The target is a DUF1307 domain-containing protein from Erysipelotrichaceae: MKKFLAFACAAVLLAGCGSSEPKKETKTCSMEEAGMKMSIKMDAEDDVIKKMEMSYVFPGSMLGGDVSKLKEDDLKTMGDAVLSQLGIKEGEGIAAVFKADGKDLKATINIDLTKADTDILKKQFKMEGNTKNIKLSETVKSGEADGATCK

The starting design is a 71-residue minibinder: SKEALDEAARGRALWEVTVLQFRYYAPRLLRKLRAAFRLVDRKKAEQGGGPPDFSPADKAEFARLAMAPDD

The two are predicted to dock like this:
């Protein structure tokens, strides 16, 4: 009789083994080249990238000054000019910010792939194919193959 | 399978475009930012080497340099 209760409990446990919740994962791939640092932070659900943050750090020494000495509105003026030169326009799901990072300049572009216009993603960021089905694991694999550190 | 190859291609493309933006645009931006910093420092030196504040005219000149086309 006690063995039948064990089998009933095992059946309940098996029904609980399947997760219906999407697996969330965050990876950041980074590299440094010529004193400048690049990173891309990617938030995924079931290996599909939903949001990303691209960051670029320019050392103050390479700029010839201390970025922390610039007023916030001067940084905004620089940032607006830089975004214009890059052809990047903010919009739904696309935000860009320039900030001091100590003595350095940090440029950050945040993209919500679930909200951003697909034609804009392909035009401004040269994305290809189904932009709502880009796999985190394949992007990390490509970064590591190119010598990036992904954590 | 074809689906697996397409997934690999999309991940590679995202990585490649991220690196392209870094390698191509970062040096161009650095040059413009460096020029802007030099102008700010020169105007401070012209004002006797002292004042930390930029006038509205200095800000306008800075904006013009930052927005200048890059040949």
């Amino acid at each position: 009789m006690k063995k039948f209760l064990a089998f009933a409990c095992a059946a309940v446990l098996l029904a609980g083994c399947g997760s219906s919740e999407p697996k969330k994962e965050t990876k950041t791939c980074s590299m440094e080249e010529a004193g400048m640092k690049m990173s891309i932070k990617m938030d995924a659900e079931d290996d599909v990238i939903k949001k990303m943050e691209m960051s670029y750090v320019f050392p103050g020494s390479m700029l010839g000054g201390d970025v922390s000495k610039l007023k916030e509105d001067d940084l905004k003026t620089m940032g607006d000019a830089v975004l214009s030169q890059l052809g990047i326009k903010e919009g739904e799901g696309i935000a860009a910010v320039f900030k001091a990072d100590g003595k350095d300049l940090k440029a950050t572009i945040n993209i919500d792939l679930t909200k951003a216009d697909t034609d804009i993603l392909k035009k401004q960021f040269k994305m290809e194919g189904n932009t709502k089905n880009i796999k985190l694991s394949e992007t990390v694999k490509s970064g590591e193959a190119d010598g990036a550190t992904c954590k | 399978s074809k689906e697996a190859l397409d997934e690999a291609a999309r991940g590679r493309a995202l990585w490649e475009v991220t690196v392209l933006q870094f390698r191509y645009y970062a040096p161009r931006l650095l040059r413009k930012l460096r020029a802007a910093f030099r102008l700010v420092d020169r105007k401070k030196a012209e004002q006797g080497g002292g004042p930390p504040d930029f006038s509205p005219a200095d800000k306008a000149e800075f904006a013009r340099l930052a927005m200048a086309p890059d040949d």

The binder lays its long first helix across a methionine-rich surface of target strands and helices. The early turns sit near target N133, I134 and K135, the middle crosses M36 and M38, and the later turns reach F58, L63 and M78. A binder loop and second helix meet the target between K71 and A81.

The structures and binding effects described here are all computed, and none is measured in an experiment. Each round alters the reference, meaning the best design so far, and is compared with it.

Does E7→W sacrifice binding strength?

Prediction: Yes, strength is sacrificed. Binder E7, early in the first helix, forms a salt bridge with target K135. Tryptophan cannot form that bridge, but the variant has no reliably modelled position on the target, so the cause of the loss is uncertain. The starting design remains the reference.

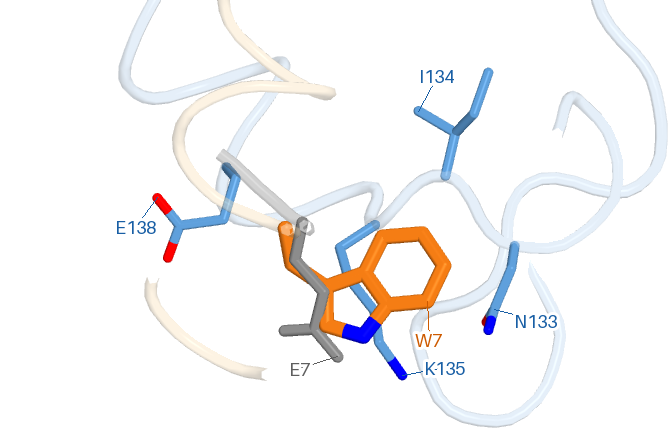
E7→W near target N133, I134, K135 and E138, with the old side chain gray, the new one orange and target residues blue. Each close-up shows one of several predicted models, with close polar atoms joined by dashes; the description keeps to bonds found in a majority of the models.

Is the variant with L33→F and R34→L better, worse or the same as the reference?

Prediction: About the same. Late in the first helix, phenylalanine keeps the contacts of binder L33 with target L63, M78 and L105 and adds V82. Leucine at 34 gives up arginine's hydrogen bond to the target M62 backbone. A gain may offset a loss, and neither change is kept.

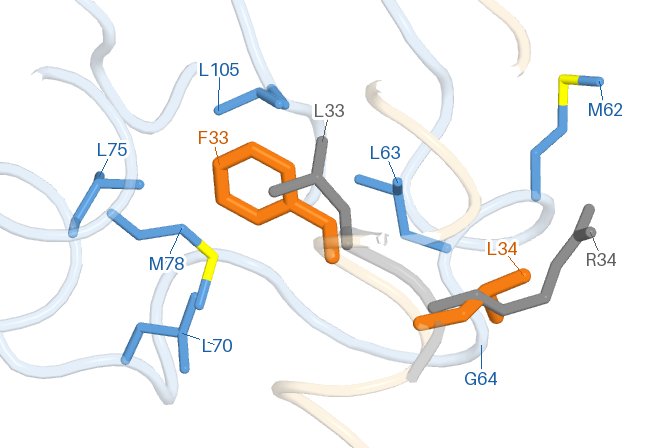
L33→F and R34→L among target M62, L63, M78 and L105.

Is binding enhanced by E7→A together with R10→E?

Prediction: No, it is essentially unaltered. Alanine still touches target K135, without the salt bridge. One turn along, glutamate hydrogen-bonds to the backbone of target N130, where arginine uses N133. This polar edge appears to accept several arrangements, and the reference stands.

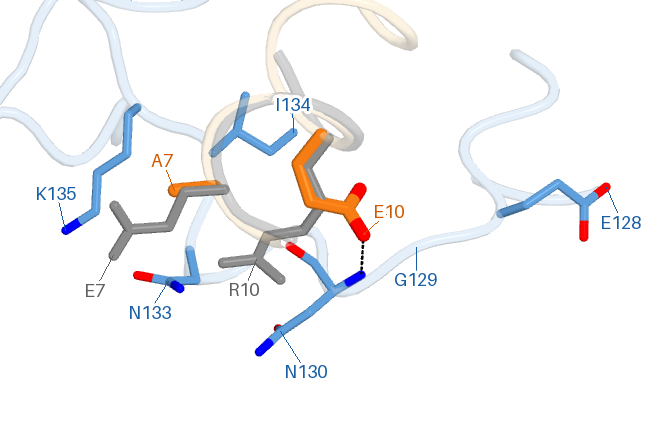
E7→A and R10→E beside target G129, N130, N133 and K135.

Does pairing E7→W with L14→E cost binding strength?

Prediction: No, strength is roughly preserved. Binder L14 rests against target M52, I134 and T139. With glutamate there, the binder shifts, and position 14 leaves M52 and meets target K135 and E138, while W7 finds no lasting partner. The contacts do not explain why the pair fares better than E7→W alone. Neither change carries forward.

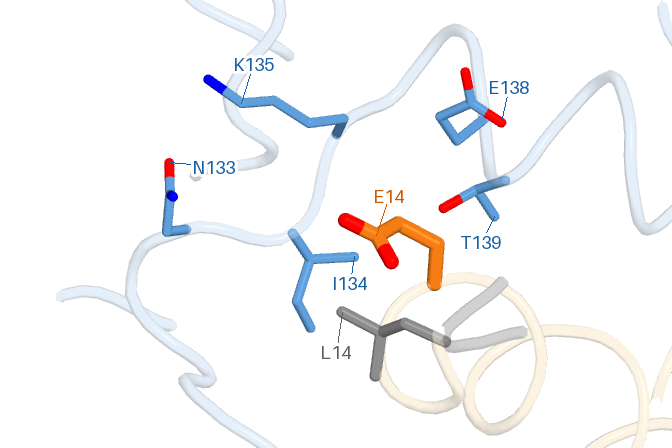
L14→E near target I134, K135, E138 and T139, with the old binder overlaid on the new pose.

How does D53→E compare with the reference: better, worse or the same?

Prediction: Much the same. This binder loop residue keeps its negative charge but grows longer and loses its salt bridge to target K71. That bridge probably contributes little, as is common where water competes for the charges. D53 stays.

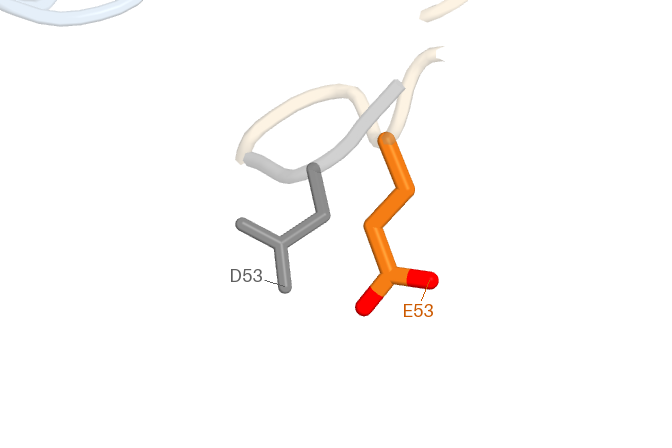
D53→E, with the old binder overlaid on the new pose and no target residue close enough to draw.

Does L29→M enhance binding to the target?

Prediction: Yes, greatly. In the first helix, binder L29 touches target F58 and V82. Methionine keeps both and also reaches Y56, L86 and F98, so its longer, flexible chain seems to fill this hydrophobic pocket more completely. Elsewhere, binder Q21 gains a hydrogen bond to the target F125 backbone, while binder E7 and R10 lose their salt bridge and hydrogen bond. This variant becomes the reference.

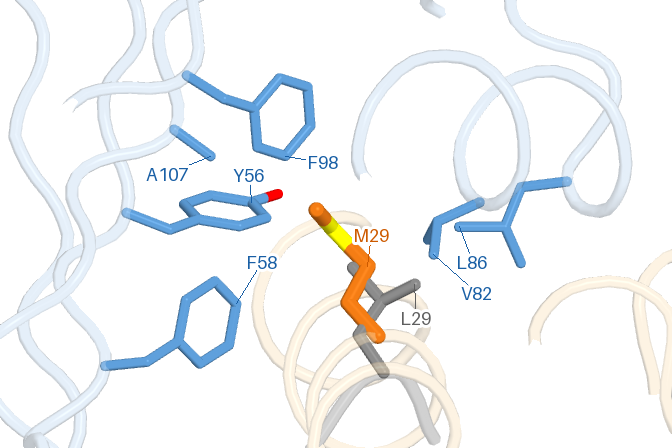
L29→M among target Y56, F58, V82, L86 and F98.

Is strength sacrificed by F37→L with K44→A?

Prediction: No, strength improves. Leucine at 37 retains phenylalanine's contacts with target L63, G65, V67 and M78, dropping L70. Farther along the first helix, alanine removes the positive charge of binder K44 from beside target K69. Relief of that repulsion is a plausible cause, but neither change is tested alone. Both enter the reference.

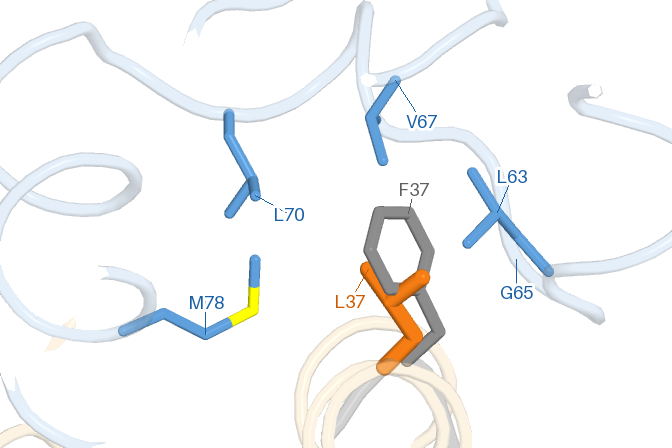
F37→L beside target L63, G65, V67, L70 and M78.

Is the design better, worse or the same with M29→K and L30→M?

Prediction: Far worse. Lysine at 29 abandons the pocket around target Y56, F58 and F98 and touches only Q85. Methionine at 30 loses target M36 but keeps F58 and M62 and adds L63, V82 and L105. The likely problem is that a charged side chain leaves the oily pocket unfilled, though the pair cannot prove it. Both changes are dropped.

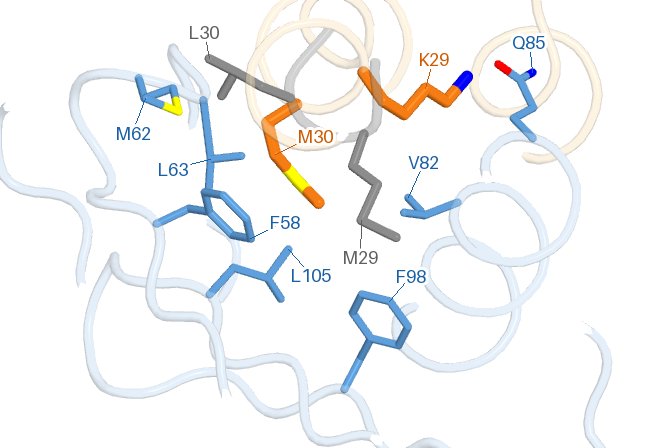
M29→K and L30→M with target F58, M62, L63, V82, Q85 and F98.

Is binding enhanced by A13→N?

Prediction: No, it is essentially unchanged. Binder A13, in the first helix, has no consistent target partner, whereas asparagine hydrogen-bonds to target S142. Nearby, binder E7 and R10 lose their bonds to target K135 and N133, so one polar interaction may simply replace others. A13 stays.

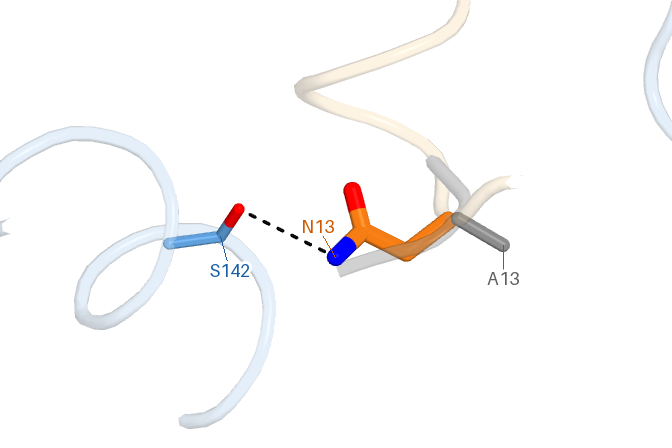
A13→N next to target S142.

Does F62→E give up binding strength?

Prediction: No, strength holds about level. In the second helix, binder F62 lies against target M78, which glutamate only grazes. Tolerance of a charge here suggests that this contact is peripheral. The reference keeps F62.

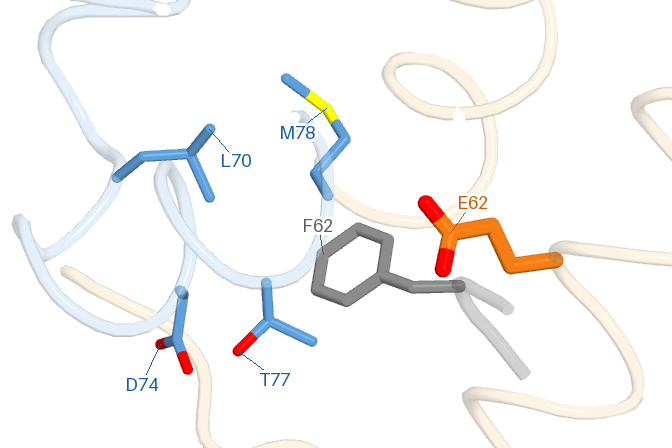
F62→E near target L70, D74, T77 and M78.

Is R10→K better, worse or the same for binding?

Prediction: About the same. Lysine preserves the charge of binder R10 but loses its hydrogen bond to the target N133 backbone and merely brushes that loop. Binder E7 also loses its salt bridge, again suggesting that these bonds are dispensable. R10 remains.

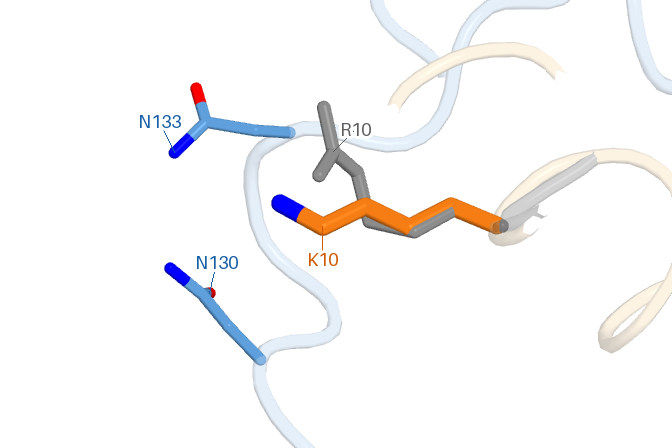
R10→K beside target N130 and N133.

Does R23→H strengthen binding?

Prediction: No, binding is much as before. Midway along the first helix, binder R23 forms a salt bridge with target E33. Histidine stays against the same glutamate and hydrogen-bonds to it, apparently an adequate substitute. The reference is unchanged.

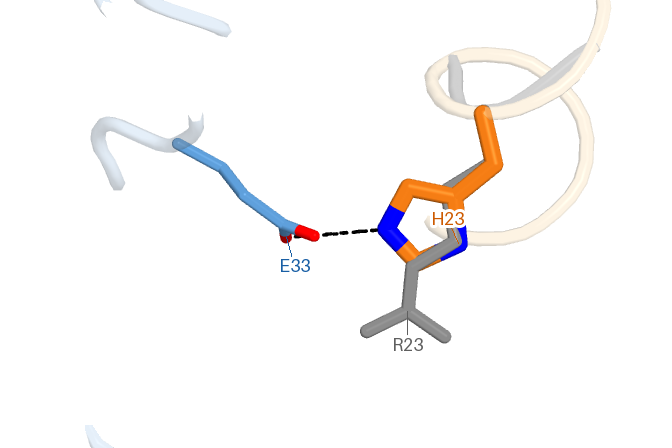
R23→H next to target E33.

Does L33→I sacrifice binding strength?

Prediction: No, strength is more or less preserved. Isoleucine keeps the contacts of binder L33 with target F58, F98 and L105 and trades L63 for M78. This patch seems to accommodate differently branched hydrophobic side chains. L33 is retained.

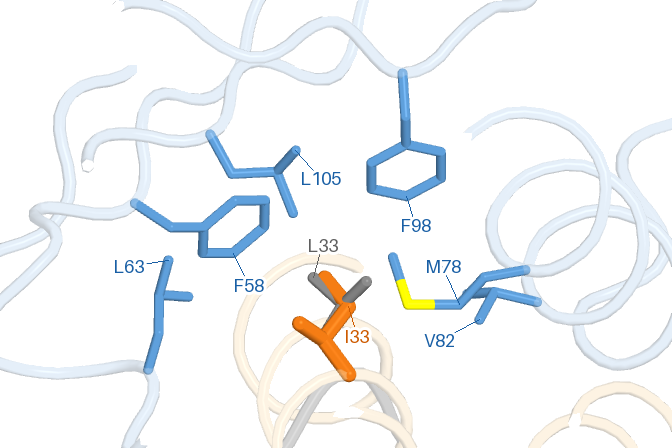
L33→I among target F58, L63, M78, F98 and L105.

Does F62→I leave the design better, worse or the same?

Prediction: About the same. Isoleucine leans on target M78 just as phenylalanine does. Together with the glutamate result, this suggests that binder position 62 has no particular need for an aromatic ring. The change is not kept.

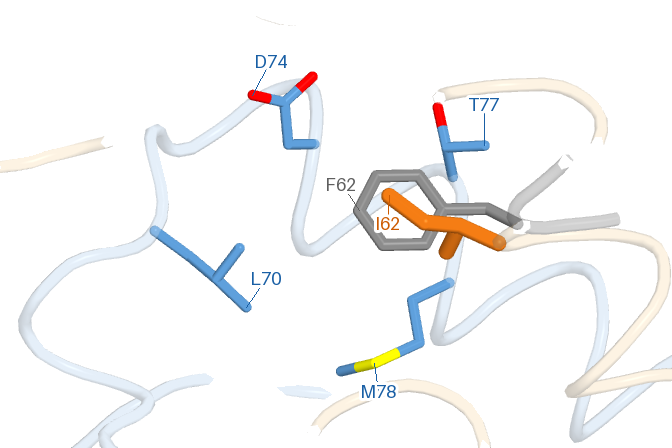
F62→I near target L70, D74, T77 and M78.

Is binding to the target enhanced by W15→F?

Prediction: No, it is diminished. Binder W15, in the first helix, spans target C29, M31, M38, S142, G143 and A148 and hydrogen-bonds to D146. Phenylalanine picks up target I40 but loses C29, both methionines and D146. Its smaller ring has no hydrogen-bond donor, so size and polarity may both matter. W15 stays.

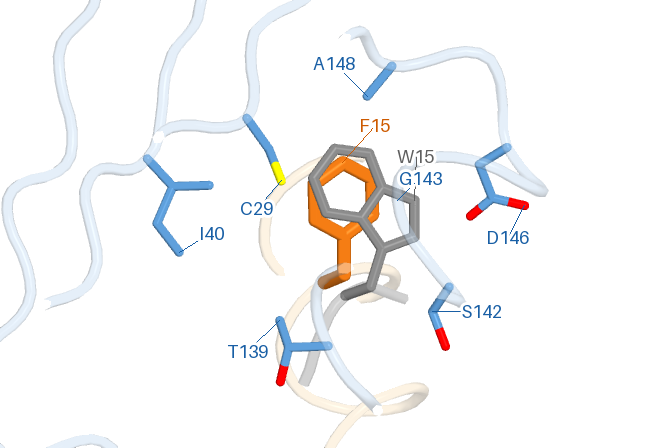
W15→F with target C29, I40, S142, G143, D146 and A148.

Does P27→A cost binding strength?

Prediction: Yes, a great deal. Binder P27 only skims target M36, and alanine makes no lasting contact, so direct packing hardly explains the loss. Binder W15 also loses target M38, and binder Y25 loses target L86. Proline often bends a helix, and it may shape this one to follow the target surface. The reference keeps it.

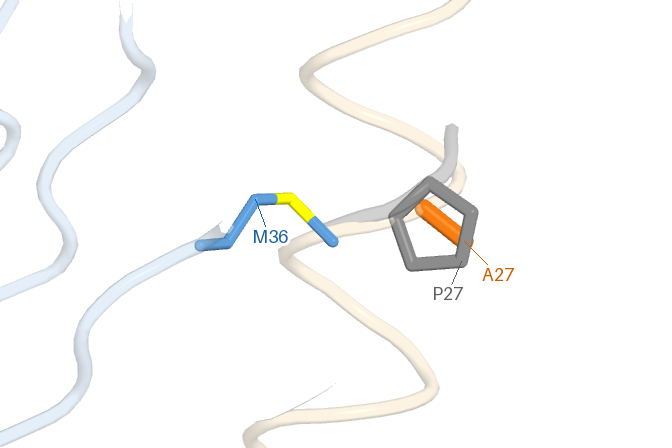
P27→A beside target M36.

Is the A66→L variant better, worse or the same as the reference?

Prediction: Better. In the second helix, binder A66 touches target A81 and V82. Leucine lies across T77, M78 and A81, probably covering more nonpolar surface on that target helix, although contacts also shift along the binder's first helix. This variant becomes the reference.

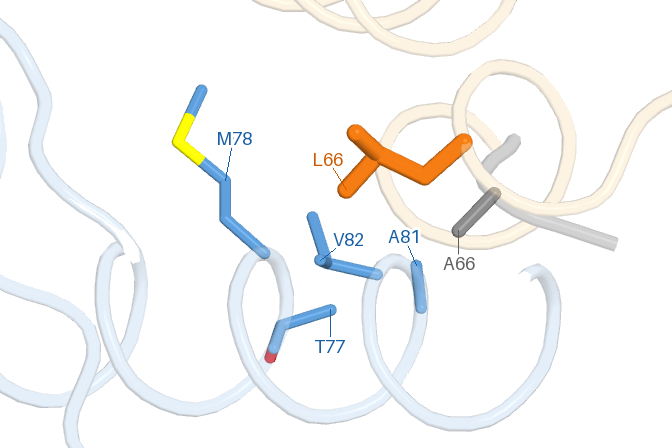
A66→L against target T77, M78, A81 and V82.

Is binding enhanced by R10→S together with K32→L?

Prediction: No, it is diminished. Serine loses the packing of binder R10 against target G129 and N130 and its hydrogen bond to the N133 backbone. Farther along the helix, leucine keeps the contact of binder K32 with target Q85 and adds V82 and L86. Since position 10 tolerates other changes and position 32 gains contacts, the cause remains unclear. Neither change is kept.

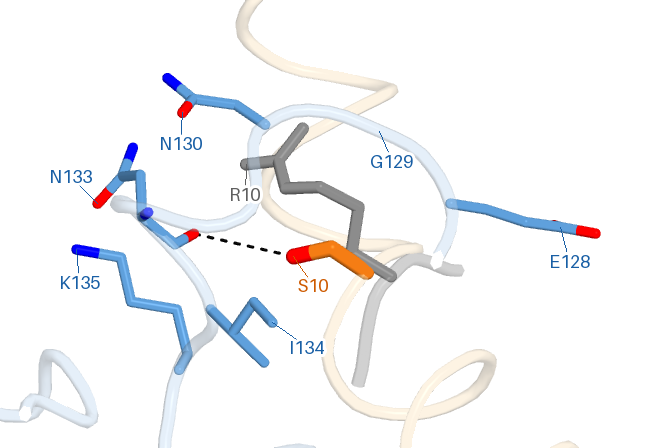
R10→S near target G129, N130, N133, I134 and K135.

The best design overall carries L29→M, F37→L, K44→A and A66→L. Its interface is modelled with confidence, and it is predicted to bind far better than the start.

Its sequence is: SKEALDEAARGRALWEVTVLQFRYYAPRMLRKLRAALRLVDRKAAEQGGGPPDFSPADKAEFARLLMAPDD

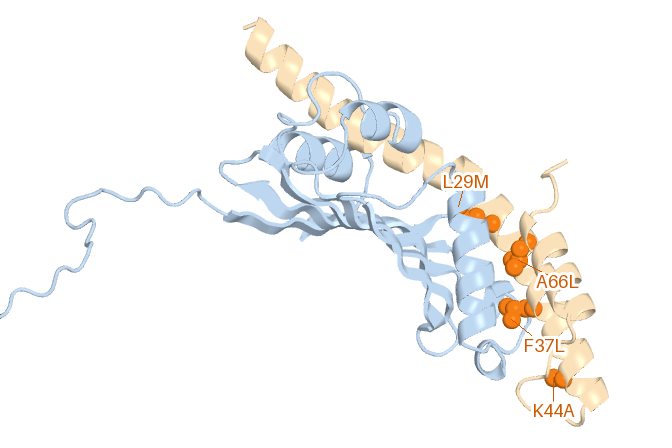
The whole final complex, with the target pale blue, the binder pale orange and side chains that differ from the start as orange spheres.

The predictions favor a binder anchored by well-fitted hydrophobic side chains along its first helix. Binder position 29 does best with a flexible methionine reaching toward target Y56, F58 and L86, and position 15 with a tryptophan that both packs broadly and hydrogen-bonds to target D146. Proline is strongly preferred to alanine at binder position 27, perhaps for the shape it gives the helix. Leucine at 66 extends the second helix's packing, and leucine at 37 with alanine at 44 is favored as a pair.

There is more predicted freedom at binder position 33 among hydrophobic residues, and at 13, 23, 53 and 62, where the changes tried make little difference. The predictions argue against shrinking W15, replacing P27, introducing E7→W alone, and combining M29→K with L30→M or R10→S with K32→L. Overall, they reward fitting the target's nonpolar surfaces more than rearranging polar bonds around them.